Scientist: Our minibinder covers a surface of acidic loops and neighbouring helices on the N-terminal domain-containing protein of the DjlA co-chaperone type from Cohnella.

The target sequence is MFLHFIQEREQREAFLELAHAVANADGFVSGNEKRYLQSVCSELGLEDHLRIVPPSRELEEVLSEIRDRRVQHLFFLEILLLAYADGDYSDEEKQIVMDMKRAFDIPDETYEAFKSWAISYDRLRTQGMQLILNPID

The starting binder is GRYPQRPGETDAERRARYRRFREALNRIDDLLMAFAAGRITQDELVSRTQAVVRDNDLAKEDVYRVFWYFFHFNGGDQSMFDALERIVAQ

Folding the sequences together gives this model.
């Protein structure tokens, strides 16, 4: 959604590595998560083959390279959108999100605001589908 | 979330329950792939998706979410929208 704001290729690749780690956190990648990863590659202008490459670095190493506060917030929000691809997140995905919260020094209040937004976005998306099928007349 | 730990349920049991839910969503995605490839009919897509919904106690929003992801990234046509209407028209 907001990934076009990441200008540096290294940061774009870092996000894709992180997204891959989240989607593969429990060894099962859902169809919704696969579609999200397609979107990530497309929006970042990265080669589609990178979508299927497993992460080669420790998660903490990837996170430590992101120093710009706005990019950290962008990474965190977009990862929450991926984590909610099936309407809630797994315990393994939650652990990665909490590791990111710690690594980016995200306060509890900020975390709750981002989580609330991601849940609301998911709800609006499903409501949009419902309205397309059965508009209010 | 929608999958809070139930009284007496271990973390492992909750994870397994959520995994089965995600696997049910994937069966719907697989049916959409099969329909798009011409391997099943619209009637088969509707009936088999409704069976997955009943067998796994899925909400309409779960079906809308699967169709949204599939349609948005693979494209869709009127026949998929017609199928979705039939699936949720209970």
């Amino acid at each position: 959604m907001f990934l076009h704001f990441i200008q540096e290729r290294e940061q774009r690749e870092a996000f894709l590595e992180l997204a891959h780690a989240v989607a593969n956190a429990d060894g099962f990648v859902s169809g919704n998560e696969k579609r999200y990863l397609q979107s990530v590659c497309s929006e970042l202008g990265l080669e589609d083959h990178l979508r299927i490459v497993p992460p080669s670095r420790e998660l903490e190493e990837v996170l430590s390279e992101i120093r710009d506060r706005r990019v950290q917030h962008l990474f965190f929000l977009e990862i929450l959108l991926l984590a909610y691809a099936d309407g809630d997140y797994s315990d393994e995905e939650k652990q990665i999100v909490m590791d990111m919260k710690r690594a980016f020094d995200i306060p509890d209040e900020t975390y709750e605001a981002f989580k609330s937004w991601a849940i609301s976005y998911d709800r609006l998306r499903t409501q949009g589908m419902q309205l397309i099928l059965n508009p209010i007349d | 979330g929608r999958y809070p730990q139930r009284p007496g349920e271990t973390d492992a049991e909750r994870r397994a329950r959520y995994r089965r839910f995600r696997e049910a969503l994937n069966r719907i995605d697989d049916l959409l792939m099969a329909f798009a490839a011409g391997r099943i009919t619209q009637d088969e897509l509707v009936s088999r998706t409704q069976a997955v919904v009943r067998d796994n106690d899925l909400a309409k929003e779960d079906v809308y979410r699967v169709f949204w992801y599939f349609f948005h990234f693979n494209g869709g046509d009127q026949s998929m929208f017609d199928a979705l209407e039939r699936i949720v028209a209970q």

Colleague: All the structures and binding effects here are computed predictions, not experimental findings. Each step changes the binder and is compared with the baseline, the best design so far.

Scientist: Asn26, in binder helix 1, lies against the target's Phe28 and Ser30 and hydrogen-bonds to its Gly31 backbone. Is N26T neutral as far as binding goes?

Colleague: No, it's predicted to be highly detrimental, and no reliable binding pose emerges. Threonine is shorter and branches near the backbone, so it probably can't reproduce the amide's hydrogen bond.

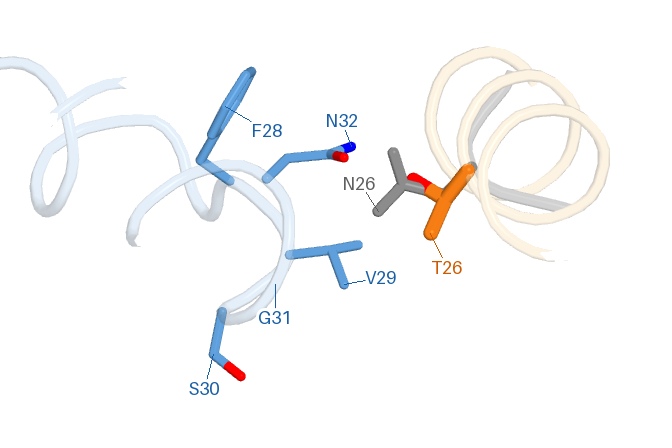
N26T, with the old side chain in gray, the new in orange, and target residues including Phe28, Ser30 and Gly31 in blue. Dashes in these pictures mark polar contacts in a single prediction; the text follows the consensus of the predictions, so the two can differ.

Scientist: Arg65, in binder helix 3, touches the target's Asp86, Gly87 and Thr126 and forms a salt bridge with its Asp122. Is complex formation favoured or disfavoured by R65Y?

Colleague: Strongly disfavoured in the prediction, with the binder's placement uncertain. This acidic patch likely needs the flexible, positive side chain that tyrosine takes away.

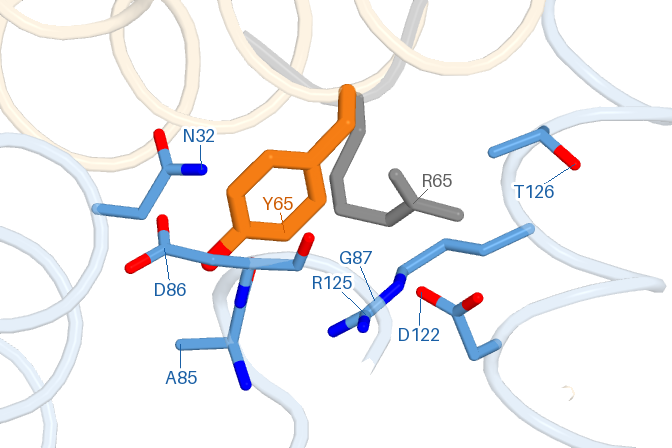
R65Y laid onto the baseline pose, near target Asp86, Gly87, Asp122 and Thr126.

Scientist: I only have budget for variants that improve binding. Does L84W qualify? Leu84, in binder helix 4, rests on target Leu133.

Colleague: It doesn't; predicted binding falls sharply, and there's no dependable pose. Tryptophan is also hydrophobic, but may be too bulky for this space.

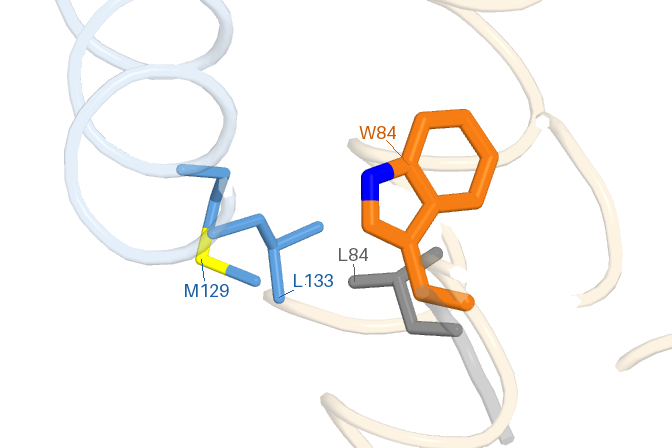
L84W laid onto the baseline pose, beside target Met129 and Leu133.

Scientist: In binder helix 1, Arg19 touches target Phe28, and Leu25 touches target Asp86. Tell me whether R19K with L25R leaves binding better or worse than the baseline.

Colleague: Far worse, as modelled, with no trustworthy contacts to inspect. Arginine near an aspartate sounds attractive, but it might crowd the binder's Arg22, which already pairs with that aspartate. I can't separate the two changes, though.

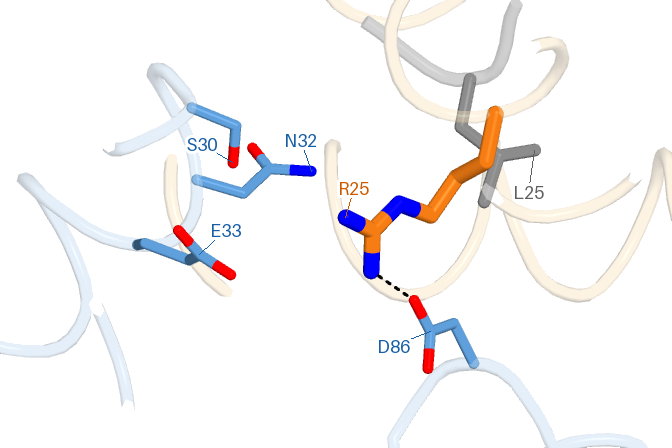
L25R near target Ser30, Asn32, Glu33 and Asp86.

Scientist: In binder helix 3, Tyr64 covers the target's Thr126, Met129, Gln130 and Leu133, while binder Val66 grazes target Asn32. Is Y64Q with V66N neutral?

Colleague: No, the pair is predicted to be detrimental, and the pose is unresolved. Losing the aromatic surface could be responsible, as could putting asparagine, a poor helix former, in place of valine.

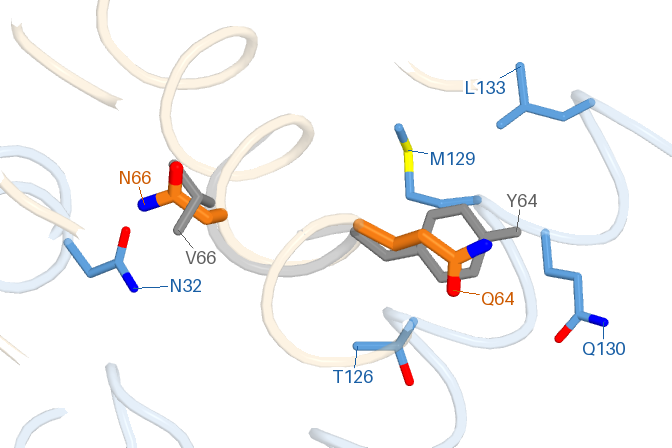
Y64Q and V66N laid onto the baseline pose, with target Asn32, Thr126, Met129, Gln130 and Leu133.

Scientist: Trp68, also in binder helix 3, lies against the target's Arg125 and Met129. Does W68D favour or disfavour the complex?

Colleague: It disfavours it in the prediction, leaving no clear arrangement. Aspartate could in principle pair with the arginine, but it probably can't replace the broad ring that covers both side chains.

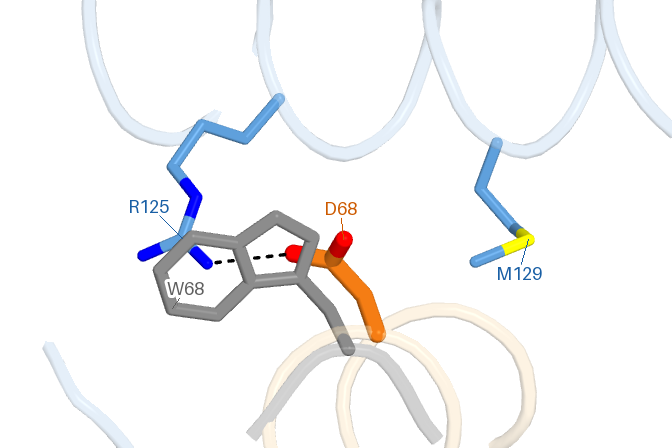
W68D beside target Arg125 and Met129.

Scientist: Back to binder Tyr64, on the target helix around Met129, and binder Val66, near target Asn32. Does Y64D with V66F qualify for my budget?

Colleague: It doesn't; computed binding goes down, again without a reliable pose. Both pairs swap the tyrosine for a smaller polar residue, which suggests its ring matters, but the accompanying changes could also be to blame.

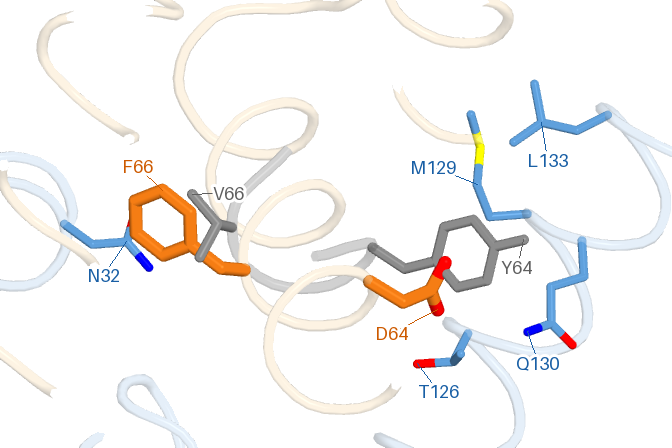
Y64D and V66F with target Asn32, Thr126, Met129, Gln130 and Leu133.

Scientist: Arg2, in the binder's opening loop, makes a backbone hydrogen bond to target Asp88. Glu85, in binder helix 4, just brushes target Leu133. Is binding better or worse with R2P and E85K?

Colleague: Better, by prediction, so both enter the baseline. Pro2 loses that hydrogen bond and only skims target Asp88, while Lys85 hardly meets target Leu133. Those contacts don't explain the gain.

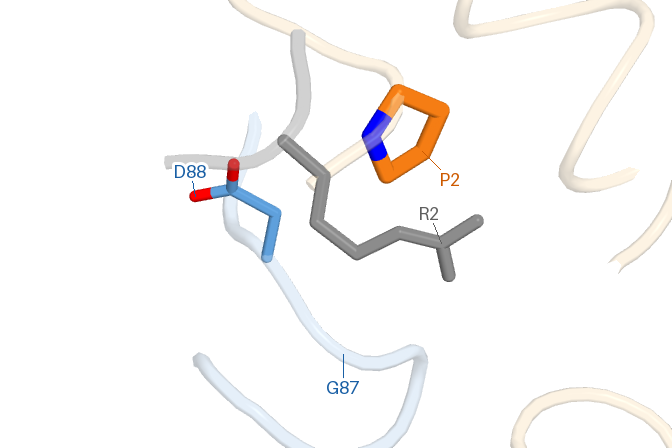
R2P beside target Gly87 and Asp88.

Scientist: Phe67, in binder helix 3, makes only marginal contact with target Met129. Is F67L a neutral change?

Colleague: No, it's predicted to be beneficial, and it's carried forward. Leu67 settles against that methionine, perhaps because it fits where the rigid ring can't. Elsewhere, binder Met33 meets target Arg35, and binder Glu61 comes near target Asp122, a potentially repulsive pairing.

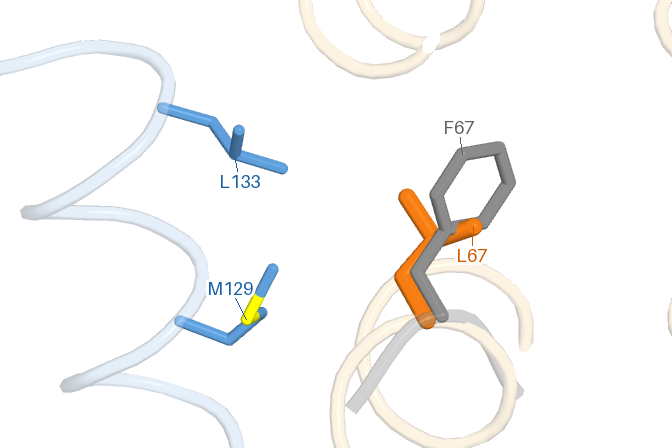
F67L beside target Met129 and Leu133.

Scientist: In this baseline, binder Pro2 has no consistent contact with the target. Is complex formation favoured or disfavoured by going back with P2R?

Colleague: Neither; predicted formation is about the same, so proline stays. Arg2 regains its backbone hydrogen bond to target Asp88, while binder Tyr3 loses contact with the target's Ser90 and Asp91 backbone. The tie hints that E85K accounts for the pair's earlier gain.

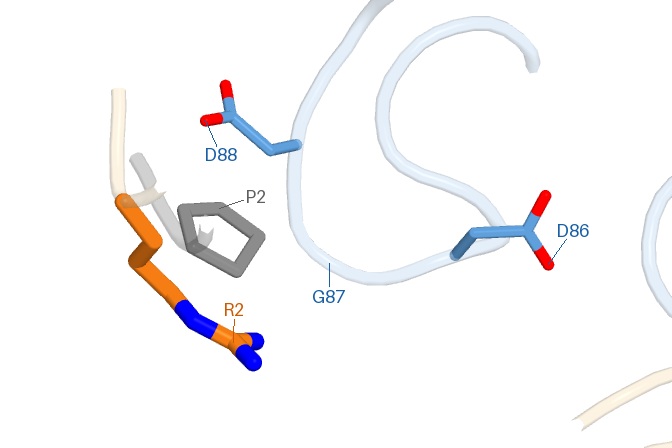
P2R near target Asp86, Gly87 and Asp88.

Scientist: Phe73, in binder helix 3, sits against the target's Arg35 and Ser39. Does F73V earn a place in my budget?

Colleague: It does; modelled binding goes up, making this the baseline. Val73 keeps both contacts and adds target Gln38, so a compact side chain may sit better against that helix. Meanwhile, binder Tyr3 loses its hydrogen bond to the target's Asp91 backbone, and binder Met33 leaves target Arg35.

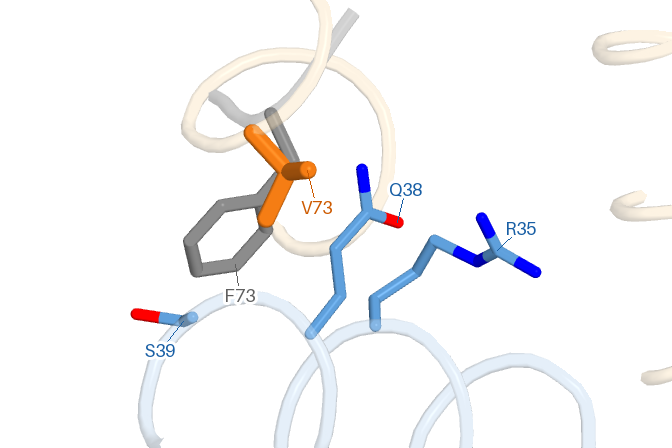
F73V with target Arg35, Gln38 and Ser39.

Scientist: With binder Val73 now touching the target's Arg35, Gln38 and Ser39, tell me whether V73L leaves binding better or worse.

Colleague: Worse in the prediction, so valine stays. Leucine touches the same residues, and binder Met33 even returns to target Arg35, so the contacts alone don't account for it. Since valine beats both leucine and phenylalanine, the site may prefer something short and branched near the backbone.

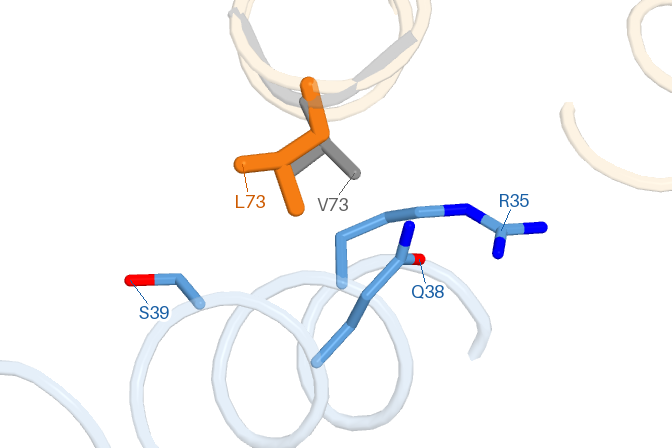
V73L with target Arg35, Gln38 and Ser39.

Scientist: Arg22, in binder helix 1, forms salt bridges with the target's Asp26, Glu33 and Asp86. It also lies against target Phe28 and Asp86 and hydrogen-bonds to the Phe28 backbone. Is R22N neutral?

Colleague: No, it's expected to be detrimental. Asn22 keeps only the packing against target Phe28. Binder Arg19 loses that ring, although binder Asn26 and Met33 pick up target Ser30 and Arg35, respectively. A short, neutral amide presumably can't tie the acidic cluster together.

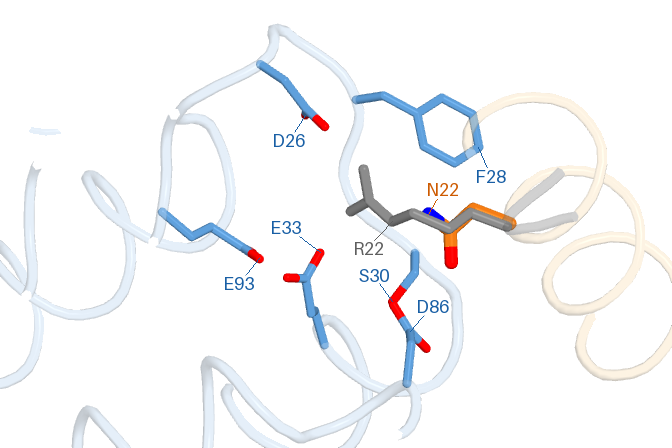
R22N among target Asp26, Phe28, Glu33 and Asp86.

Scientist: Binder Pro2 now just grazes target Asp88. Does P2N favour or disfavour the complex?

Colleague: Neither; computed binding is about level, and the baseline stands. Asn2 hydrogen-bonds to target Asp91 and touches target Lys94, but binder Phe81 and Val88 lose target Ile132 and Leu133, respectively. The effects may cancel, or this loop position may simply matter little.

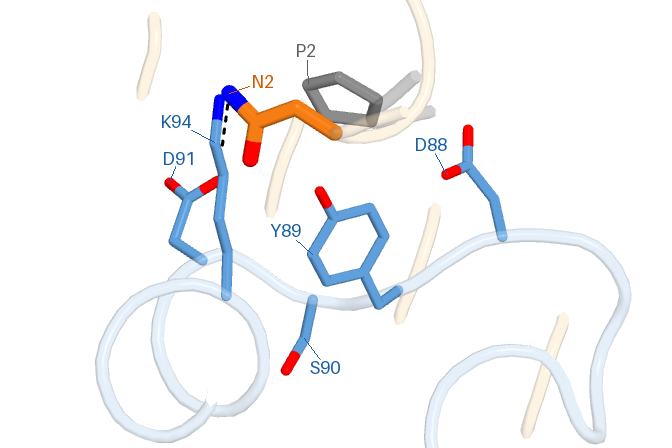
P2N near target Asp88, Asp91 and Lys94.

Scientist: Return to binder Arg22, which bridges the target's acidic cluster beside Phe28. Does R22H qualify as an improvement worth paying for?

Colleague: It doesn't; predicted binding goes down. His22 touches target Phe28 and Asp86 and hydrogen-bonds to the latter, but the salt bridges vanish. Binder Tyr18 also loses its bond to the target's Asp88 backbone, and binder Leu25 leaves target Asp86. Both replacements point to a need for arginine's reach and charge.

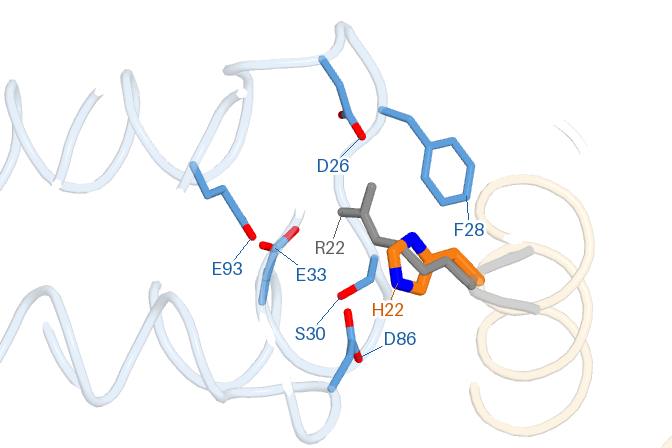
R22H among target Asp26, Phe28, Glu33 and Asp86.

Scientist: Asp29, in binder helix 1, touches target Gly31 and forms a salt bridge with target Arg35, while binder Leu84 rests on target Leu133. Do D29S and L84V together leave binding better or worse?

Colleague: Worse, as modelled. Ser29 offers that arginine a hydrogen bond in place of the salt bridge. Val84 still reaches target Leu133, but binder Val88 no longer does, and binder Phe81 leaves target Ile132. Weaker charge pairing, looser packing or both could explain it.

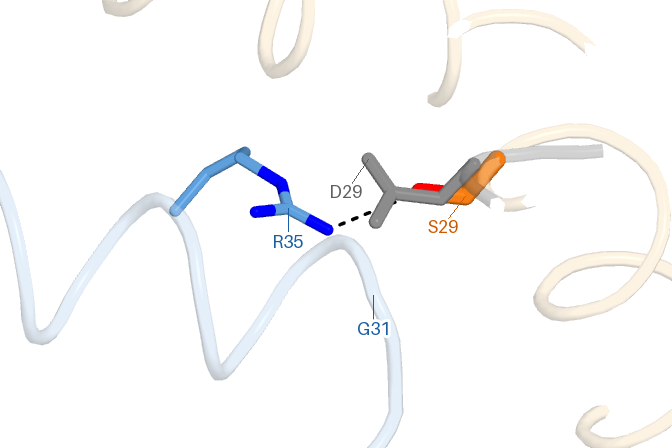
D29S beside target Gly31 and Arg35.

Scientist: Binder Tyr64 now covers the target's Met129, Gln130 and Leu133. Binder Arg65 touches the target's Asp86 and Gly87 and pairs with its Asp122. Is Y64N with R65H neutral for binding?

Colleague: No, it's predicted to be very detrimental, with no convincing pose. Giving up an aromatic surface and a salt bridge together is the likely cause, though I can't say how much each contributes.

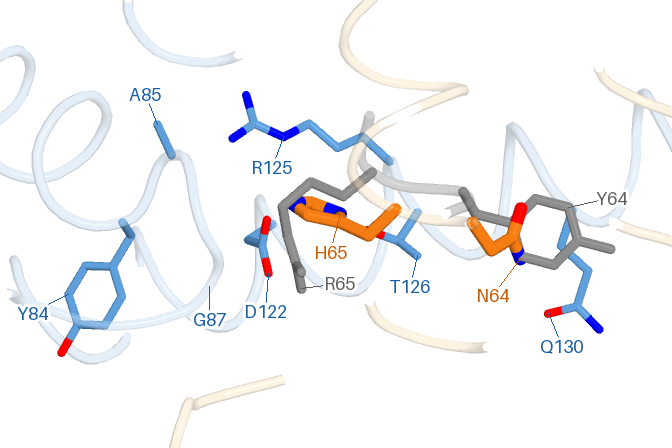
Y64N and R65H laid onto the baseline pose, near target Gly87, Asp122, Thr126 and Gln130.

Scientist: Which design comes out best overall?

Colleague: The one carrying R2P, F67L, F73V and E85K. Its predicted binding is far better than the start's, and its interface is modelled with confidence.

Its sequence is GPYPQRPGETDAERRARYRRFREALNRIDDLLMAFAAGRITQDELVSRTQAVVRDNDLAKEDVYRVLWYFFHVNGGDQSMFDALKRIVAQ

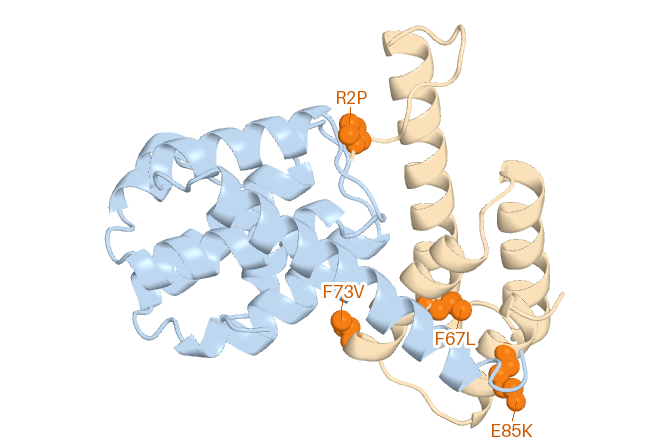
The whole final complex, with the target in pale blue, the binder in pale orange, and side chains that differ from the start as orange spheres.

Scientist: So what does this target want from a binder?

Colleague: The predictions favour long, positive side chains at its acidic patches: binder Arg22 for the target's Asp26, Glu33 and Asp86, and binder Arg65 for its Asp122. They also favour the amide of binder Asn26 at the target's Gly31 backbone. Binder Asp29 opposite target Arg35 seems worth keeping, though that rests on a paired change.

Along the target helix bearing Met129 and Leu133, they favour hydrophobic side chains of a fitting size: the binder's Trp68, Leu67 and Leu84, and probably its Tyr64. Against the target's Arg35, Gln38 and Ser39, compact valine does best of the residues tried at binder position 73. Lysine may help at binder position 85, while position 2 appears tolerant.

In the binder, the predictions argue against trading Arg22 or Arg65 for neutral residues, replacing the rings at 64 and 68 with small polar groups, and adding bulk at 67, 73 or 84.